Editing a nanobody against a bacterial HTH IS408-type domain

Target, a bacterial HTH IS408-type domain-containing protein: MAKKKKRTAMRKIREILRLHFDSKSSNRQIADALQMSKTNVYNSLSRFKESELTWPIPEDMPDTELQEGI

Starting nanobody (VHH): QVQLQESGGGLVQAGGSLRLSCAASGTTSDIIIMGWYRQAPGKERELVASIGRKGRTNYADSVKGRFTISRDNAKNTVYLQMNSLKPEDTAVYYCAVRDKDSYNRADDFSYWGQGTQVTVSS

A model of the two together, with the target as the first chain:
Amino acid sequence: MAKKKKRTAMRKIREILRLHFDSKSSNRQIADALQMSKTNVYNSLSRFKESELTWPIPEDMPDTELQEGI
Amino acid sequence: QVQLQESGGGLVQAGGSLRLSCAASGTTSDIIIMGWYRQAPGKERELVASIGRKGRTNYADSVKGRFTISRDNAKNTVYLQMNSLKPEDTAVYYCAVRDKDSYNRADDFSYWGQGTQVTVSS
Repeated sequence: MAKKKKRTAMRKIREILRLHFDSKSSNRQIADALQMSKTNVYNSLSRFKESELTWPIPEDMPDTELQEGI
Repeated sequence: QVQLQESGGGLVQAGGSLRLSCAASGTTSDIIIMGWYRQAPGKERELVASIGRKGRTNYADSVKGRFTISRDNAKNTVYLQMNSLKPEDTAVYYCAVRDKDSYNRADDFSYWGQGTQVTVSS
């Protein structure tokens, strides 16, 4: 159960980042598209922006490395 | 506000080396990442390398093993050592900085240098 929740959370983070950086979508547009709150989208983007990770994320980066980096 | 001053570009023969430098000044305590992007004619700007204040590095696959990014925290300066240069490395190289205040910006990096030309002749 914990592994599945972490994998789902990292999949959602990757989708938020793609919509933000590639599609230039607003936080509201991202929240609507992913059926999340605008606050959760903002918090996810803030975690990334305060991390040492850069966009684009390598496609072969494992979820464990992404989770540790944010 | 962060100001970036780049140096070190130029013309070099294939197989040669160059070292780029970028000094940051201003409100540098909020800098999280310093890095280098490049843009060749007709191509999109791409990340070359980045380094965080804790030392995490990221490299484009095309430069791994040939380029090394490093950071002098006392001088707020980032360096890109470029070895074994190839004609396909020819581009304008831009220094870039991400700081804490970029939360809602669509761009990954908040501040950019003016760019420095690197030309690798065959």

The target site takes in helical residues H20, F21, F48 to E50 and E65, and a loop from S51 to M61. Numbering is sequential along each chain, with no antibody scheme. All structures and binding outcomes here are computed predictions, and none is measured. The starting nanobody, the first working design, has no reliable placement on the target.

Scoring K54Y+R98Q suggests poorer predicted binding. The edits remove a positive charge from each of two binding loops, CDR2 and CDR3. Neither the start nor the variant docks convincingly, so contacts cannot explain the decline. The working design is unchanged.

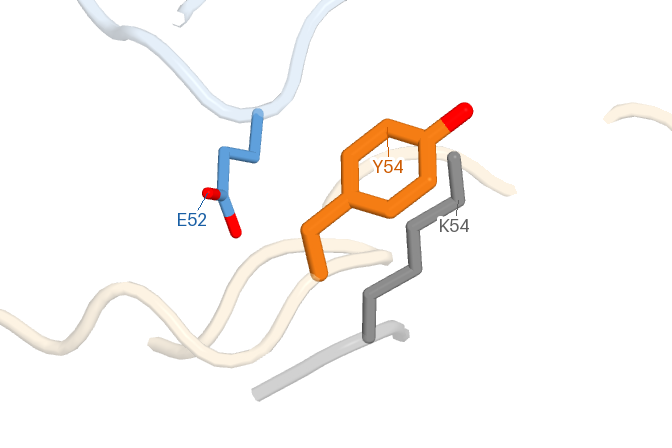
K54Y near target E52, with the old side chain in gray, the new one in orange and the target in blue. Here and below, any dashes link polar atoms that lie close in one sampled model; a bond that most other predictions lack is treated as absent in the text.

When A106Q+D108Q is introduced into CDR3, predicted binding improves. A defined pose appears: Q106 hydrogen-bonds with target H20, while Q108 lies against target F21, T54 and W55 and bonds to the W55 backbone. A neutral amide may suit this aromatic patch better than a carboxylate, though either edit could be responsible. This becomes the working design.

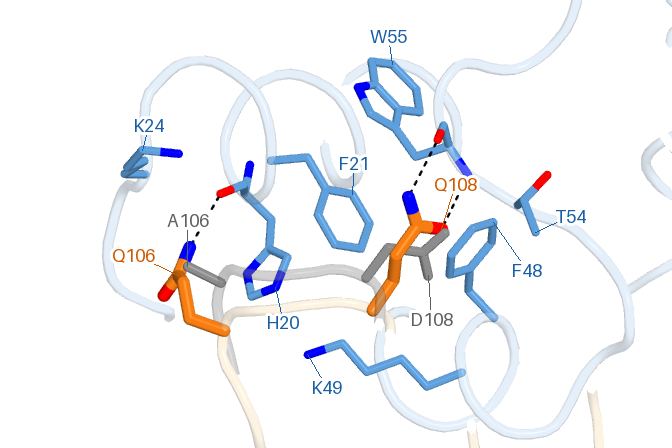
A106Q and D108Q with target H20, F21, T54 and W55.

Versus the working design, R56D+D107L is predicted to be a much weaker binder. R56 in CDR2 rests against target E52 and L53 and forms a salt bridge with target E65, whereas D107 only grazes target F21 and K49. The variant has no dependable pose, plausibly because aspartate faces two acidic residues. Both edits are dropped.

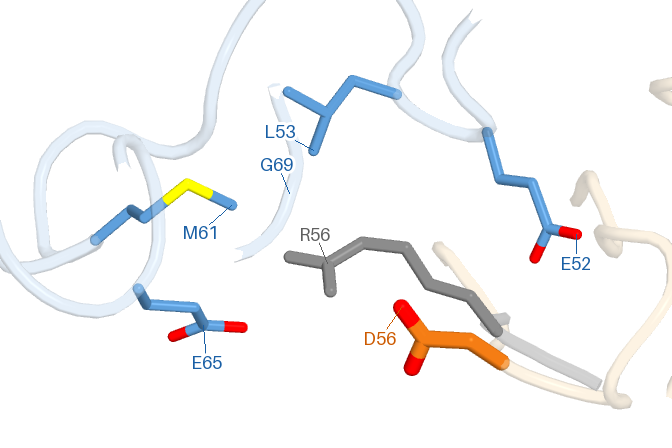
R56D overlaid on the earlier pose, with target E52, L53 and E65.

Modelled binding under G52D+R98N is impaired. Nanobody G52 sits just within reach of target E52, and R98 hydrogen-bonds to the target backbone at F48, K49, S51 and L53. Asparagine is probably too short for that network, and the new aspartate may repel the glutamate. The pose becomes uncertain, and neither edit is kept.

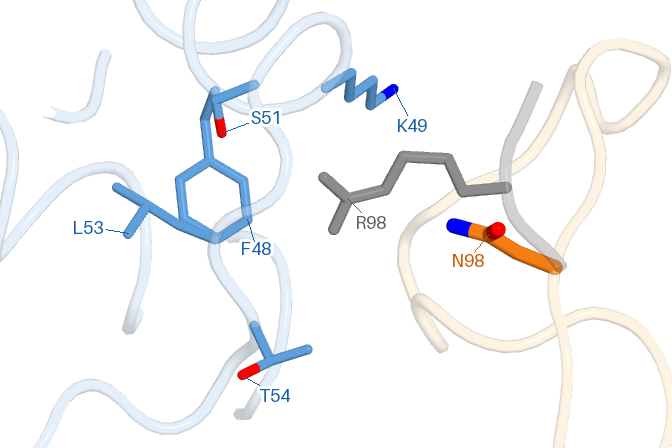
R98N with target F48, K49, S51 and L53.

Scoring I33N+R98W points to far poorer predicted binding. I33 in CDR1 contacts target E52 and T54, but the variant cannot be placed reliably. Tryptophan lacks the several hydrogen-bond donors that R98 offers the target backbone, which may contribute. The working design stands.

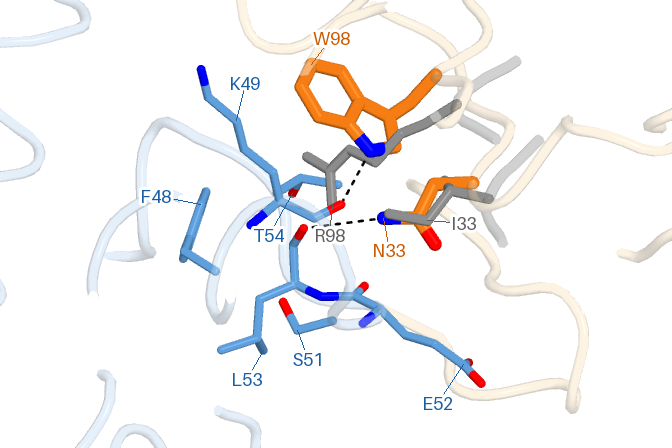
I33N and R98W with target F48, K49, E52 and T54.

With Y103N+D107L introduced into CDR3, computed binding declines. The edits remove a ring that leans on target Y42 and K49 and a negative charge near that lysine. No clear pose remains to show which loss matters, and the pair is set aside.

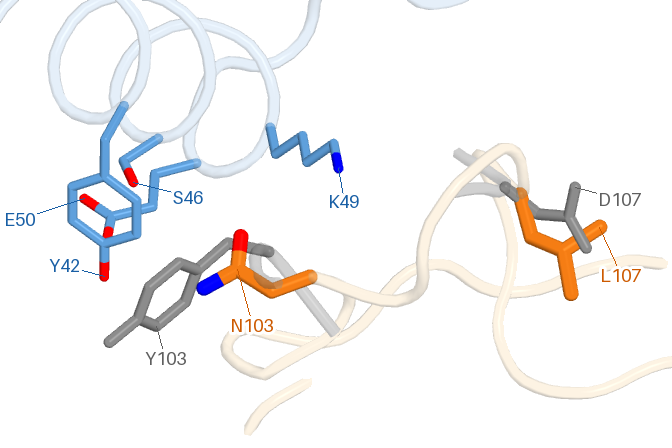
Y103N and D107L with target Y42, S46, K49 and E50.

Against the working design, I33A+R105A is expected to be the stronger binder. A33 gives up contact with target T54 and only brushes target E52. A105 keeps the backbone hydrogen bond to target K49 while shedding a possibly unfavorable positive charge. Elsewhere, nanobody S50 meets target T54 as framework L47 leaves it, and nanobody N58 gains bonds to the target backbone at T54 and P56. This reseating may explain the gain, and both edits carry forward.

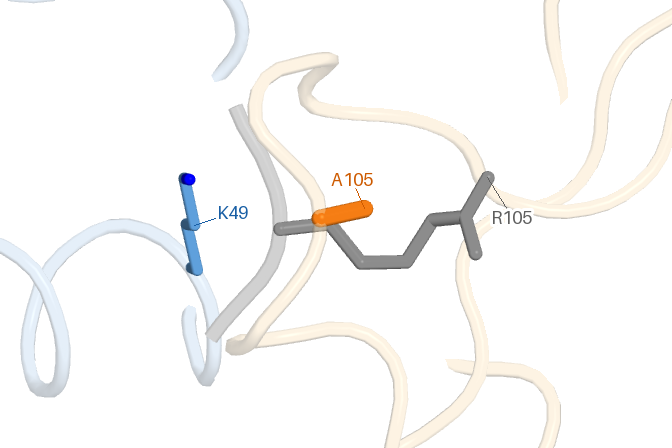
R105A beside target K49.

Predicted binding under R56D+R98L is severely impaired. Aspartate cannot replace the R56 salt bridge to target E65, and a leucine side chain cannot make the R98 hydrogen bonds to target F48, S51 and L53. Either loss could account for the unresolved pose. Both arginines stay.

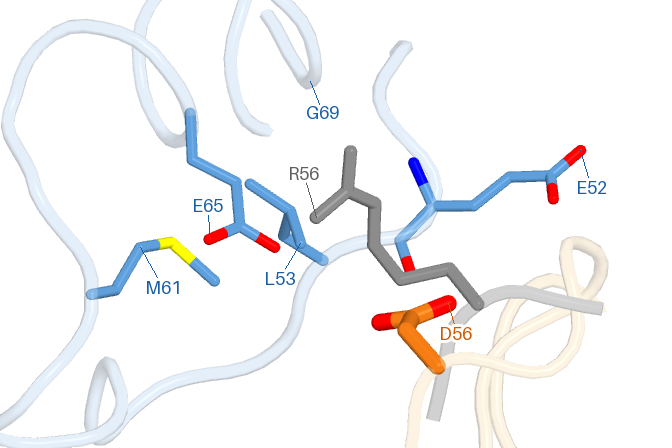
R56D with target E52, L53, M61 and E65.

Scoring K54R+Y103N suggests essentially unchanged binding in the model. R54 keeps the lysine's contacts with target E52 and adds a salt bridge, while N103 loses the tyrosine's contacts with target Y42, S46 and K49. Nanobody N104 and A105 gain backbone hydrogen bonds to target K49 and H20, respectively. Gains and losses may cancel, and the variant is not adopted.

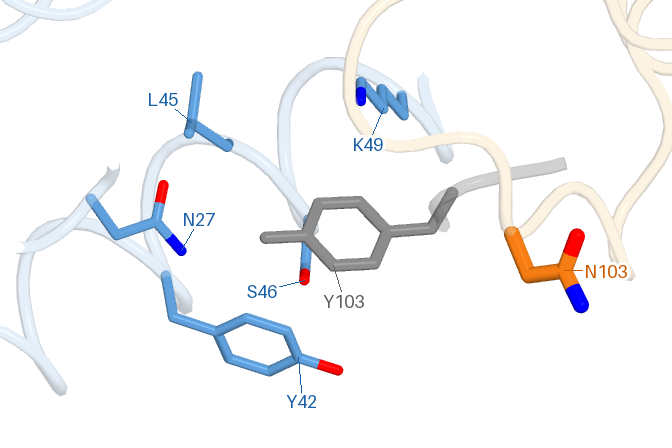
Y103N with target Y42, S46 and K49.

When R56W+Y103N enters the working design, predicted binding declines. W56 reaches target M61 but trades the salt bridge with target E65 for a hydrogen bond, and N103 only skims the target. Since Y103N is tolerated alongside K54R, the lost charge is the likelier cause. Neither edit is retained.

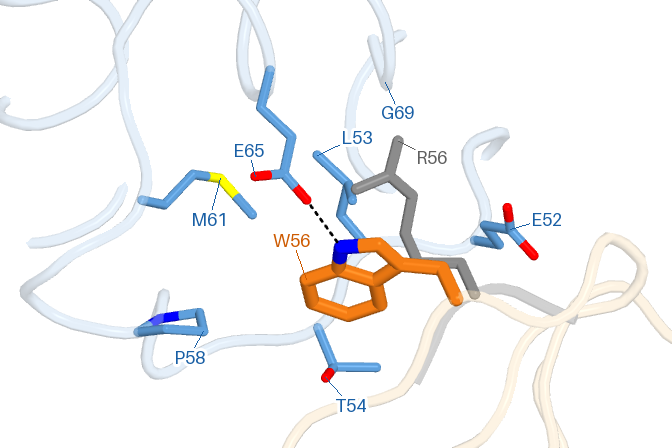
R56W with target E52, L53, M61 and E65.

Versus the working design, Y103S+Q108D is predicted to be the weaker binder. S103 keeps only a faint contact with target K49. D108 still bonds to the backbone of target W55 but no longer meets target T54, and nanobody R98 loses its bond to target F48. Both edits reduce packing, so this variant cannot separate them. It is dropped.

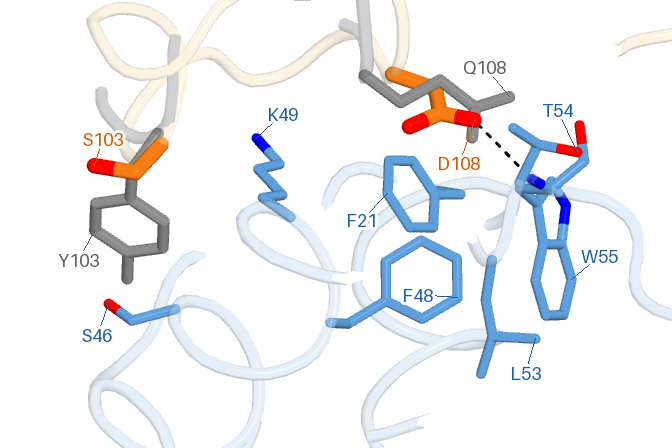
Y103S and Q108D with target F21, K49, T54 and W55.

Computed binding under G52L+D107H is sharply impaired. Both original residues contact the target only lightly, yet the variant has no trustworthy placement. Leucine may crowd target E52 where glycine leaves room, although the contacts do not establish this. The working design stays.

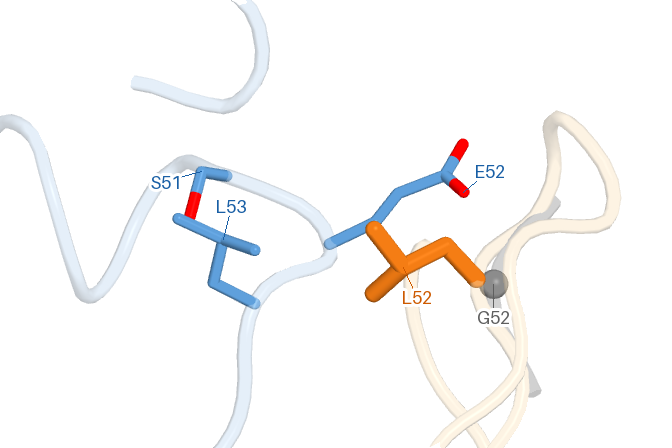
G52L overlaid on the earlier pose, with target S51, E52 and L53.

Scoring R56K+N58I suggests much poorer predicted binding. K56 preserves the salt bridge to target E65. I58 still touches target P58 but loses the asparagine's hydrogen bonds to target T54 and P56, and nanobody I32 and R98 also lose contacts. The missing amide is a plausible cause, though lysine may contribute. Both CDR2 edits are discarded.

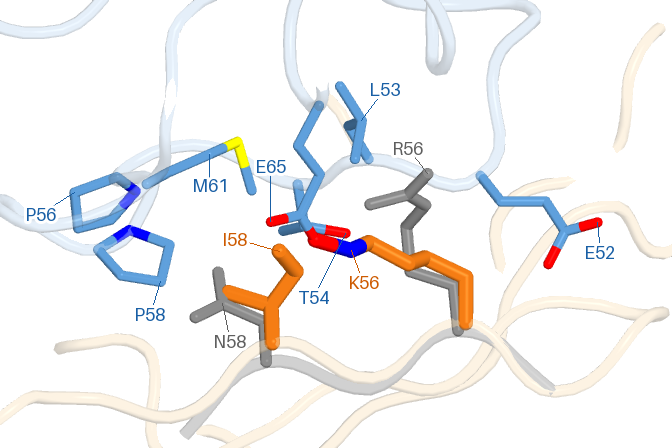
R56K and N58I with target T54, P56, P58 and E65.

When A33V+Q108D is introduced, modelled binding falls steeply. V33 sits more fully against target E52, but D108 stops packing against target T54 and W55, keeping its F21 contact and its hydrogen bond. Nanobody I32, L47 and N58 also lose contacts, which a new salt bridge from nanobody D107 to target K24 apparently cannot offset. The working design is unchanged.

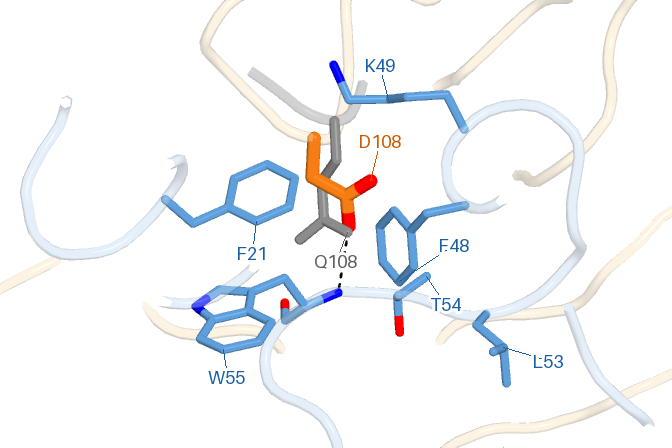
Q108D with target F21, T54 and W55.

Compared with the working design, A33V+Y103S is predicted to be the stronger binder. Valine again fills out the contact with target E52, while serine gives up the tyrosine's contacts altogether, suggesting that the ring is dispensable. Each edit fares worse when paired with Q108D, which implicates the aspartate in those declines. This becomes the working design.

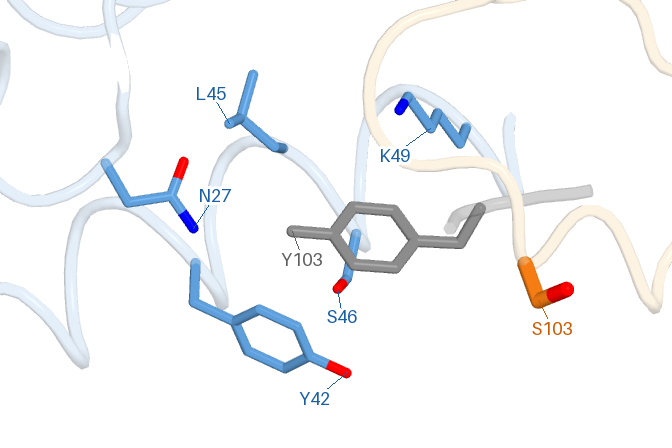
Y103S with target Y42, S46 and K49.

Predicted binding under Q106A+F109Y is impaired. A106 bonds to target H20 through its own backbone, replacing the glutamine's bond to the H20 backbone. Y109, also in CDR3, scarcely reaches target T54, where phenylalanine packs. V33 gains contact with that threonine, but Q108 loses it, and nanobody R53 loses a bond to target E52. Either edit may loosen the fit, and neither is kept.

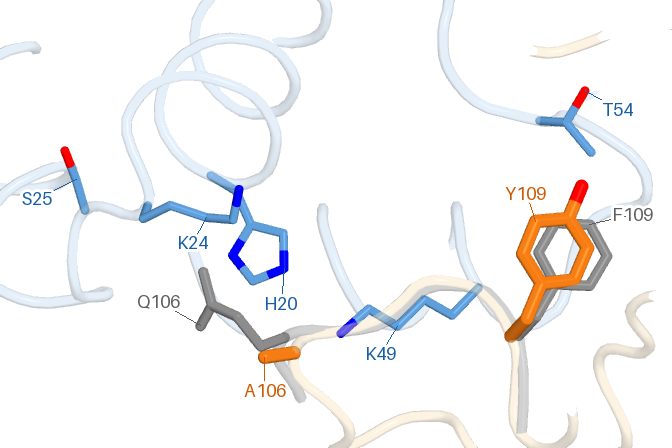
Q106A and F109Y with target H20, K24 and T54.

Scoring S50Q+G52A indicates far poorer predicted binding. Locally, contacts increase: Q50 keeps the serine's hold on target T54 and adds a bond to the target W55 backbone, and A52 presses on target E52. However, nanobody R53 loses its bond to E52, and R56 loses its packing against target E52 and L53. Added bulk may displace CDR2. The edits are dropped.

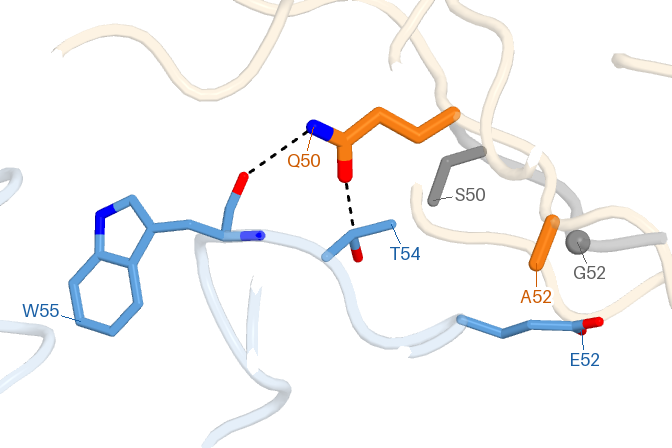
S50Q and G52A with target E52, T54 and W55.

The best design overall is the A33V+Y103S variant, which differs from the start by I33V+Y103S+R105A+A106Q+D108Q. Its predicted binding is far better than that of the start, with moderate confidence in the interface.

Final nanobody: QVQLQESGGGLVQAGGSLRLSCAASGTTSDIIVMGWYRQAPGKERELVASIGRKGRTNYADSVKGRFTISRDNAKNTVYLQMNSLKPEDTAVYYCAVRDKDSSNAQDQFSYWGQGTQVTVSS

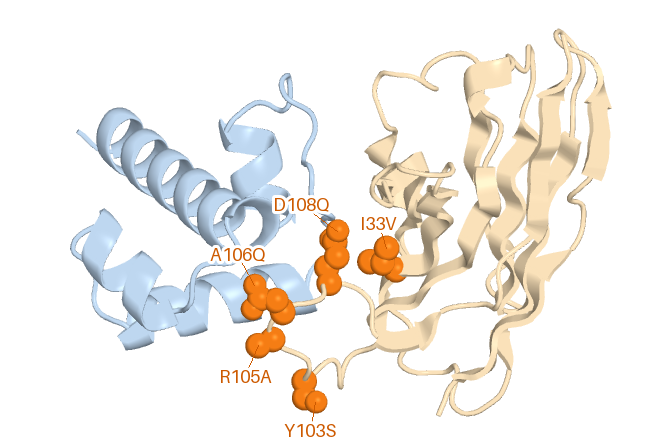
The final complex, with the target in pale blue, the nanobody in pale orange and side chains that differ from the start as orange spheres.

The predictions favor a binder that hydrogen-bonds to the target's exposed loop backbone and complements its acidic residues. Because the edits come in pairs, individual preferences are inferences. In CDR3, they point to R98 for the backbone of target S51 and L53, Q106 for target H20, neutral Q108 against target F21, T54 and W55, and F109 against target T54. In CDR2, they point to R56 opposite target E65, N58 for the backbone of target T54 and P56, and small residues at 50 and 52. A compact valine at nanobody position 33 suits target E52, and positions 103 and 105 can be small.

The predictions disfavor aspartate at nanobody positions 52, 56 and 108, replacement of R56, R98 or N58, and extra bulk at 50 and 52. They also warn against judging an edit by its new contacts alone, since local gains can come with losses elsewhere along the target loop.